The target is acyl carrier protein from Bacillota, possibly a single domain of it.

Target sequence: MEIKEKIREILVNTIEGLKGKNLKYDEQLITTGYIDSYEIIQLMEVFENEFFVKIDIEKISLSNFETIDAMSTLILEMKGESHE

Starting antibody Fv, with its heavy (H:) and light (L:) chains each numbered sequentially: VH: QVQLTESGPGLVAPSQSLSITCTVSGFSLTENAVHWVRQPPGKGLEWLVVIRQDGKTFYNSALKSRLSISKDNSKSQVFLKMNSLQTDDTAMYYCARDGGFDYWGQGTTLTVSS VL: DIELTQSPATLSVTPGDSVSLSCRASQSIFELVHWYQQKSHESPRLLIKYDNILQSGIPSRFSGSGSGTDFTLSINSVETEDFGMYFCQQTKSRPSTFGGGTKLEIK

Co-folded model of the target and the binder:
């Protein structure tokens, strides 16, 4: 499964307001209010578990969670860092 | 256009219960969570409770024993009940839409006095 | 609970001045802080969410910055309509909490 498609599946299964939506990879999720602040924190834990990465909150920003594209970039960077 | 409107009893005696209603329009209660926040006269804001789209609730632990929240999605109404009122529960009571609390009602005043 | 400390309690300025209002959290809240304006006898009005996202209809003279525990609301060239109370709010942990507020008043 492509990483962006896995992220989409996680979002629609985890986030109450996104259930049944067909999200575009560039759709803004934080600016629109589609995901709330507590859900952003929840997503960090879910991504760590599903992608086997560690997300260091001091190295990221909310912009990393704005779109599926941005989330994919974050996860790929964290996977590169996990080999160090 | 998004609007929230609170309605309540105004004046209540100590030890009685508060029941207030938030009526919403311009959005569905299945799309957004609704919060209750209060503000004592001349003081800051205190978050009370949220009811989420799916009906899950989270309460401020300091008040949880006295609060209950419910909603009727078809009537676009959210209901707050608070038991065992005391004079320090005197405040303006607001409902607000989740989304960084982008829309607030005008509030309804509760005065708790004998 | 996460405590938010706003300072100063009161800030007296002349229209045209630029000001900064401080909000300090008792523990890291990432960027999960929001700023509200409240005028006398009115409901709070959301100005900025998530530290630095200016809300629709809010003048561009308002901006937010900060991270971790230290956050700032800036107003560039204060206008007479800006006088009132300003509150910060965190939404990292429940219960959500608000700061005690900063009163912006005419000098």
């Amino acid at each position: 499964m492509e990483i962006k498609e896995k992220i989409r599946e996680i979002l629609v299964n985890t986030i109450e307001g996104l259930k049944g939506k067909n999200l575009k990879y560039d759709e803004q999720l934080i600016t629109t209010g589609y995901i709330d602040s507590y859900e952003i924190i929840q997503l960090m834990e879910v991504f760590e578990n599903e992608f086997f990465v560690k997300i260091d909150i001091e190295k990221i920003s909310l912009s990393n969670f704005e779109t599926i594209d941005a989330m994919s970039t974050l996860i790929l960077e964290m996977k590169g860092e996990s080999h160090e | 256009q998004v609007q929230l409107t609170e309605s309540g009893p105004g004046l209540v005696a100590p030890s009685q219960s508060l029941s207030i209603t938030c009526t919403v329009s311009g959005f569905s209660l299945t799309e957004n969570a609704v919060h209750w926040v209060r503000q004592p006269p001349g003081k800051g804001l205190e978050w009370l409770v949220v009811i989420r789209q799916d009906g899950k609730t989270f309460y401020n632990s300091a008040l949880k024993s006295r609060l209950s929240i419910s909603k009727d999605n078809s009537k676009s109404q959210v209901f707050l009940k608070m038991n065992s009122l005391q004079t320090d529960d005197t405040a303006m009571y607001y409902c607000a839409r989740d989304g960084g609390f982008d829309y607030w009602g005008q509030g309804t005043t509760l005065t708790v006095s004998s | 609970d996460i405590e938010l400390t706003q300072s100063p309690a009161t800030l007296s300025v002349t229209p045209g001045d630029s000001v900064s209002l401080s909000c300090r959290a008792s523990q890291s809240i990432f960027e999960l802080v929001h700023w509200y304006q409240q005028k006398s006898h009115e409901s709070p009005r959301l100005l900025i969410k998530y530290d630095n996202i200016l809300q629709s209809g809010i003048p561009s003279r308002f901006s937010g910055s900060g991270s971790g525990t230290d956050f700032t609301l800036s107003i560039n060239s204060v206008e007479t309509e800006d006088f009132g109370m300003y509150f910060c709010q965190q939404t990292k942990s429940r219960p959500s909490t608000f700061g005690g507020g900063t009163k912006l008043e005419i000098k």

All structures and outcomes here are computed rather than measured, each effect coming from a comparison of predicted interfaces.

Trial 1 is H:R52N+H:D54N, both in CDR-H2. H:R52 forms salt bridges with the target's D36 and E39 (target residues carry no prefix), while H:D54 lies against E16, acid beside acid. Predicted binding rises, and the pair becomes the baseline. H:N52 finds no steady partner, and H:N54 only grazes E16. Losing salt bridges is an unlikely way to improve, so I suspect relief of the repulsion at E16, though this trial cannot separate the two replacements.

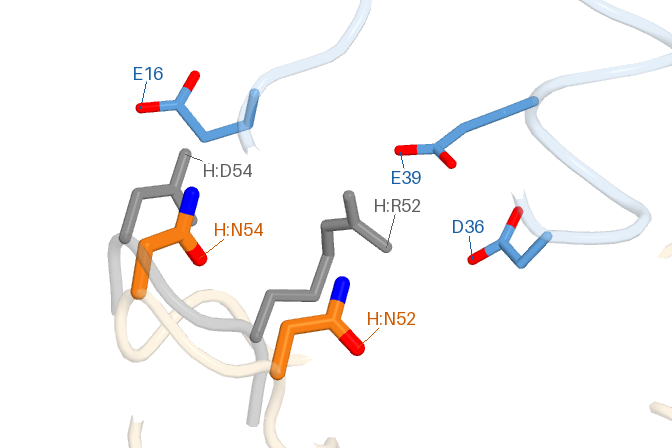
H:R52N+H:D54N near E16, D36 and E39, with old side chains in gray, new ones in orange and target residues in blue. Each close-up shows one of several predicted models, with close polar atoms joined by dashes; the text counts only contacts that most of the models share.

Trial 2 is H:N54D alone, returning an acid to the position that grazes E16. In this variant, modelled recognition of the target is poorer, so H:N54 stays. The aspartate again presses against E16. Asparagine and aspartate are nearly the same shape, which points to the negative charge as the liability.

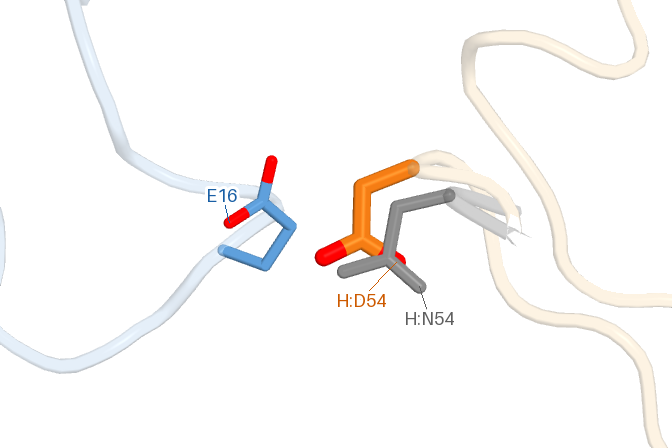
H:N54D beside the target's E16.

Trial 3 is L:T91Q+L:R94L in CDR-L3. L:T91 hydrogen bonds to S37 through both side chain and backbone, and L:R94 rests on Y38. Against the baseline, the predicted outcome is a large loss. L:Q91 keeps only the backbone bond, both new residues touch Y38, and the framework residue L:K49 picks up I30 and T31. Glutamine may be too long to reproduce threonine's short bond to S37, but the leucine could share the blame.

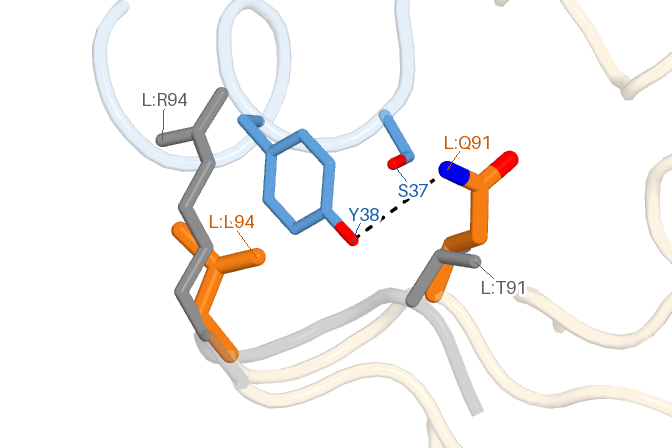
L:T91Q+L:R94L with the target's S37 and Y38.

Trial 4 is L:F30Q+L:S93L. In CDR-L1, L:F30 sits on a largely hydrophobic patch made of M44, I57, I60, S61 and L62, whereas L:S93 in CDR-L3 just brushes Y38. With these in place, binding is predicted to be far weaker than for the baseline. The model no longer places the antibody with confidence, so there are no new contacts to read. Taking an aromatic ring off that patch is the likelier cause, although it is not tested alone.

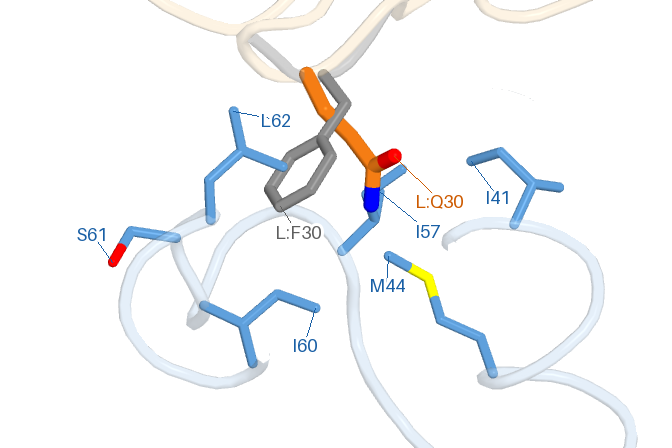
L:F30Q, laid onto the earlier design's pose, with I41, M44, I57, I60, S61 and L62.

Trial 5 is L:S28L+L:E31K in CDR-L1. L:S28 is at the fringe, near I57, while L:E31 lies along S61 and L62 and hydrogen bonds to the L62 backbone. The variant is expected to bind worse. L:L28 reaches I57 and E58, and H:N54 settles against E16, but L:F30 loses I57 and L:K31 hardly meets L62. A carboxylate can accept a bond from a backbone amide and lysine cannot, which may matter here, as may the disturbance to L:F30.

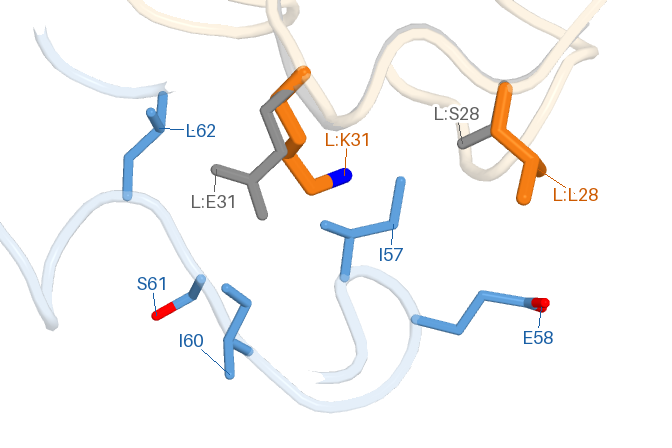
L:S28L+L:E31K with I57, E58, I60, S61 and L62.

Trial 6 is L:R94Y, which changes only the arginine resting on Y38. Complex formation shows a predicted gain, and L:Y94 joins the baseline. The tyrosine also lies against Y38, but the pose shifts. H:Q53 now touches E16 and hydrogen bonds to D36 and E39, while L:Y50 loses its packing on S37 and L:T91 its backbone bond there. An aromatic partner probably suits Y38, and some of the benefit may come from the reseated heavy chain.

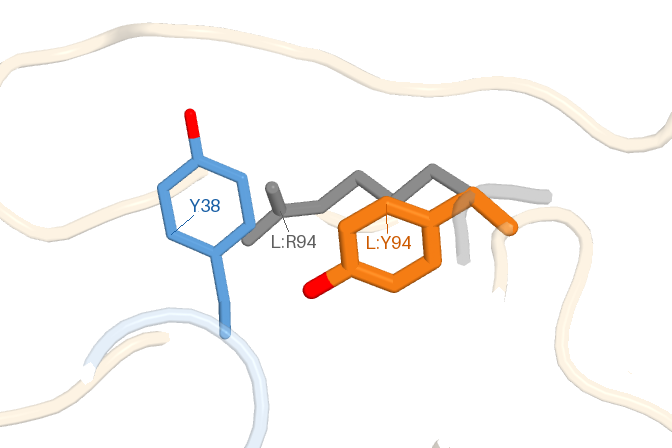
L:R94Y against the target's Y38.

Trial 7 is H:D98L+L:Y94K. H:D98, in CDR-H3, lies against the like-charged D36, and L:Y94 is the ring on Y38. Modelled binding drops sharply. H:L98 has no steady contact, and although L:K94 still touches Y38, the pose shifts again: H:Q53 lets go of E16, D36 and E39, and the earlier S37 contacts return. This looks like trial 6 undone, consistent with the ring supporting that pose. Leucine may also be a poor neighbour for a carboxylate.

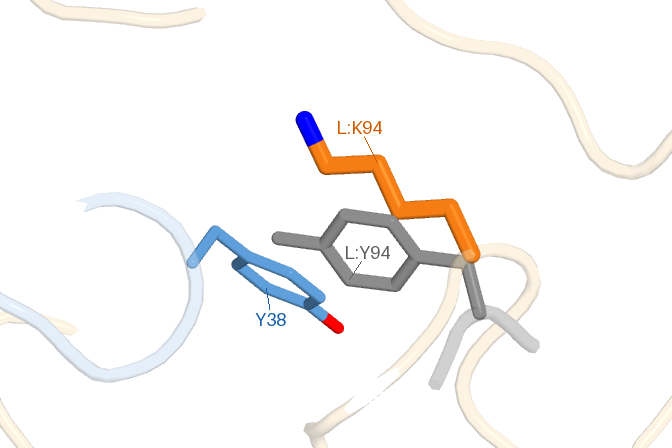
L:Y94K, one of the two replacements, beside Y38.

Trial 8 is H:E31S in CDR-H1, where the glutamate makes only glancing contact with G17. Predicted recognition is intact but no better, and the baseline stands. Serine touches G17 just as lightly. Removing an acid seems to buy little when it is not pressed against another.

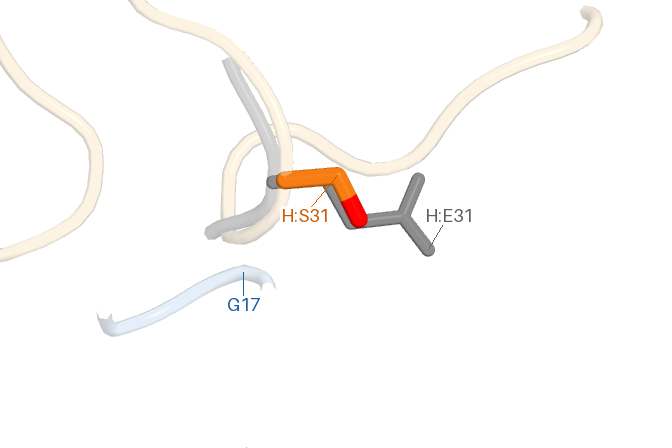
H:E31S near the target's G17.

Trial 9 is H:N52R+L:K92M. H:N52 brushes Y38, and L:K92 in CDR-L3 lies on I41. The computed outcome is a gain, and both are carried forward. The restored arginine bridges D36 and E39 again and also leans on Y38, while the methionine stays on I41. H:N54 closes on E16, and H:Q53 gives up its bond to D36. Both replacements make chemical sense, a cation for two acids and an uncharged, greasy chain for an isoleucine, but I cannot divide the credit.

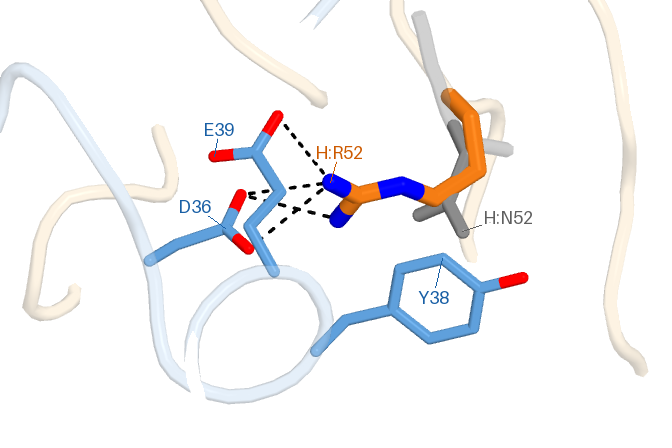
H:N52R, one of the two replacements, with D36, Y38 and E39.

Trial 10 is H:F58N+L:E31L. H:F58 in CDR-H2 is another ring on Y38, and L:E31 holds the L62 backbone. With this pair, modelled binding is weaker than for the baseline. H:N58 loses steady contact, and L:L31 still covers S61 and L62 but cannot make the hydrogen bond. L:Y50 regains packing on S37. Either loss could account for the result, though both variants tried at L:31 give up the same bond and both fare worse.

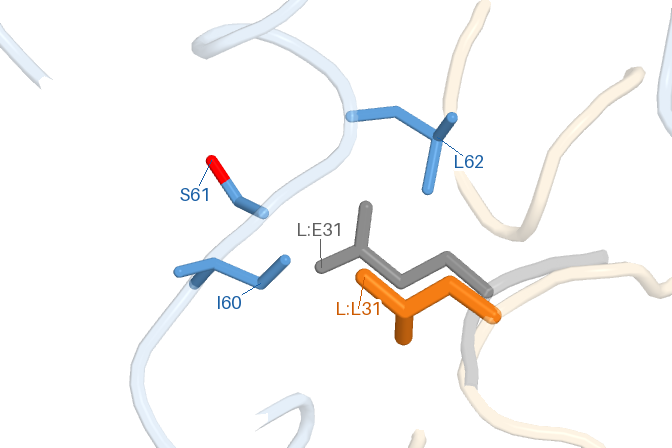
L:E31L, one of the two replacements, with I60, S61 and L62.

Trial 11 is H:Q53R+L:Y50R. H:Q53 touches E16 and bonds to E39. In CDR-L2, L:Y50 packs against I30, I40 and L62 and hydrogen bonds to both the side chain and backbone of S37. The variant is expected to bind far worse. H:R53 gains a salt bridge to E39 and a bond to the Y34 backbone, but L:R50 keeps only L62. L:K49 also loses T31, and H:D98 its packing on D36. My reading is that a new salt bridge cannot repay the loss of a tyrosine that serves hydrophobic and polar partners at once.

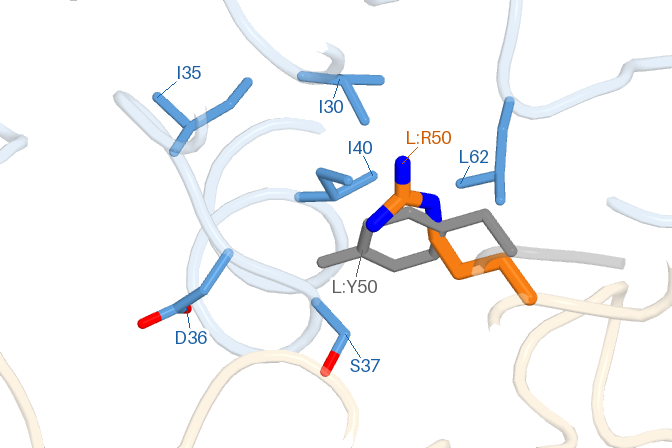
L:Y50R, one of the two replacements, with I30, I35, D36, S37, I40 and L62.

Trial 12 is H:T30G+H:D98R. H:T30 in CDR-H1 skims E16 and G17, and H:D98 still sits beside D36. The predicted effect on the complex is a loss. One might expect the arginine to pair with D36, but it goes to the backbone of T32 and G33. H:G30 skims the same residues as before, H:E31 gains G17 and a salt bridge to K21, and L:Y50 packs on S37. These contacts do not explain the loss, though glycine may loosen its loop.

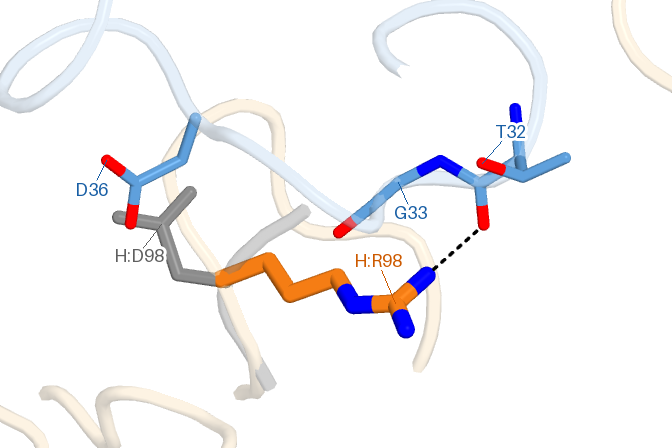
H:D98R, one of the two replacements, with T32, G33 and D36.

Trial 13 is H:N32R+H:D98S. H:N32 in CDR-H1 is in marginal contact with G33, and H:D98 faces D36. Predicted binding holds steady, and neither replacement is kept. H:R32 bonds to the backbone of T32 and G33, and H:S98 swaps the like-charge contact for a hydrogen bond to D36. Both look favourable, yet together they bring no net benefit, perhaps because the new bonds merely replace bonds to water.

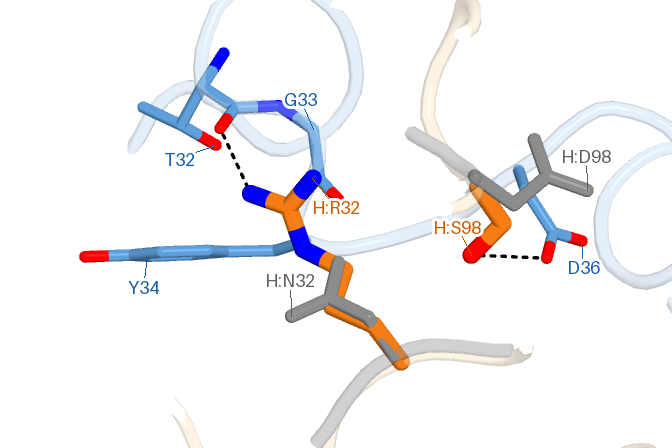
H:N32R+H:D98S with T32, G33, Y34 and D36.

Trial 14 is L:F30W, changing the ring that covers M44, I57, I60, S61 and L62. Modelled recognition is about the same, so phenylalanine stays. Tryptophan keeps those partners, adds I40 and F65, and hydrogen bonds to the backbone of I57 and I60. The patch appears to have room for a larger ring, but phenylalanine may already collect most of what it offers.

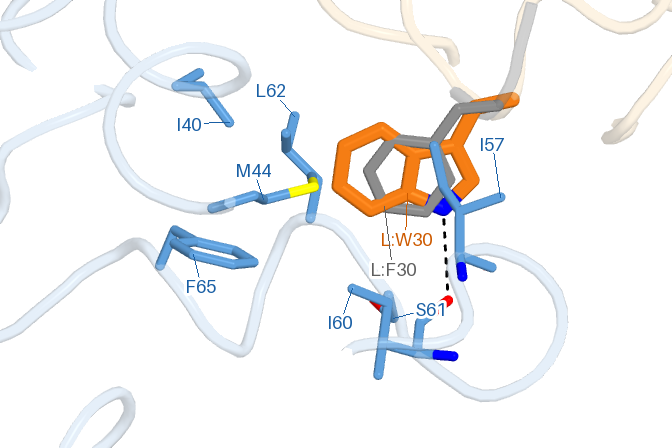
L:F30W with I40, M44, I57, I60, S61, L62 and F65.

Trial 15 is H:K56E, a charge reversal at a CDR-H2 position that only grazes Y38. The computed outcome is a wash, and the baseline is unchanged. Glutamate grazes Y38 in the same way, so this side chain probably faces mostly solvent.

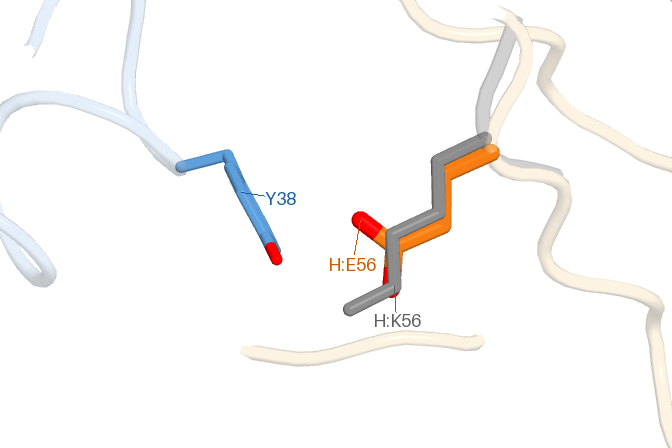
H:K56E near the target's Y38.

The best design is the one from trial 9, which differs from the start by H:D54N+L:K92M+L:R94Y, with H:R52 removed and then restored. Its interface is modelled with confidence, and it is predicted to bind far better than the starting antibody.

Final sequence: VH: QVQLTESGPGLVAPSQSLSITCTVSGFSLTENAVHWVRQPPGKGLEWLVVIRQNGKTFYNSALKSRLSISKDNSKSQVFLKMNSLQTDDTAMYYCARDGGFDYWGQGTTLTVSS VL: DIELTQSPATLSVTPGDSVSLSCRASQSIFELVHWYQQKSHESPRLLIKYDNILQSGIPSRFSGSGSGTDFTLSINSVETEDFGMYFCQQTMSYPSTFGGGTKLEIK

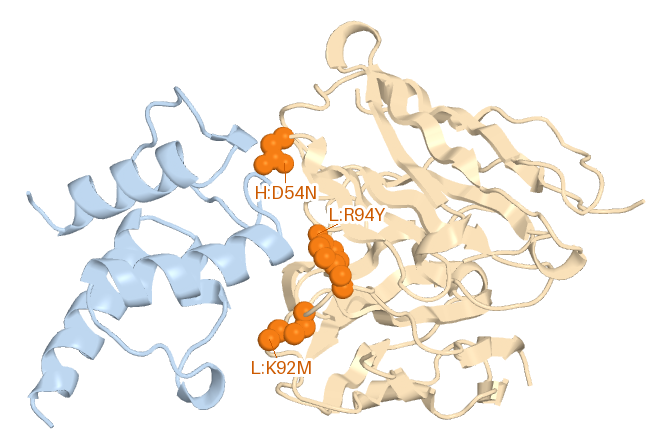
The whole final complex, with the target in pale blue, the binder in pale orange and the side chains that differ from the start as orange spheres.

For this target, the predictions favor a light chain that covers the hydrophobic surface. That means an aromatic at L:30 for the patch from M44 to L62, tyrosine at L:50 for I30, I40, L62 and S37, and nonpolar chains on I41, as L:L32 and L:M92 provide. Around these sit specific hydrogen bonds, from L:T91 to S37, L:E31 to the L62 backbone and L:K49 to the backbone of I30 and T31. Y38 is best met by rings, at L:94 and probably H:58. The acidic side is served by H:R52 on D36 and E39, with neutral amides at H:53 and H:54.

The clearest single lessons are tyrosine at L:94 and no acid at H:54 beside E16, since most other preferences rest on paired replacements. The predictions argue against trading the interface rings for polar or charged side chains, and against adding positive charge simply because the target is acidic. Not every like-charge contact needs fixing, as no variant replacing H:D98 improves on its baseline, and the peripheral replacements at H:31 and H:56 make little difference.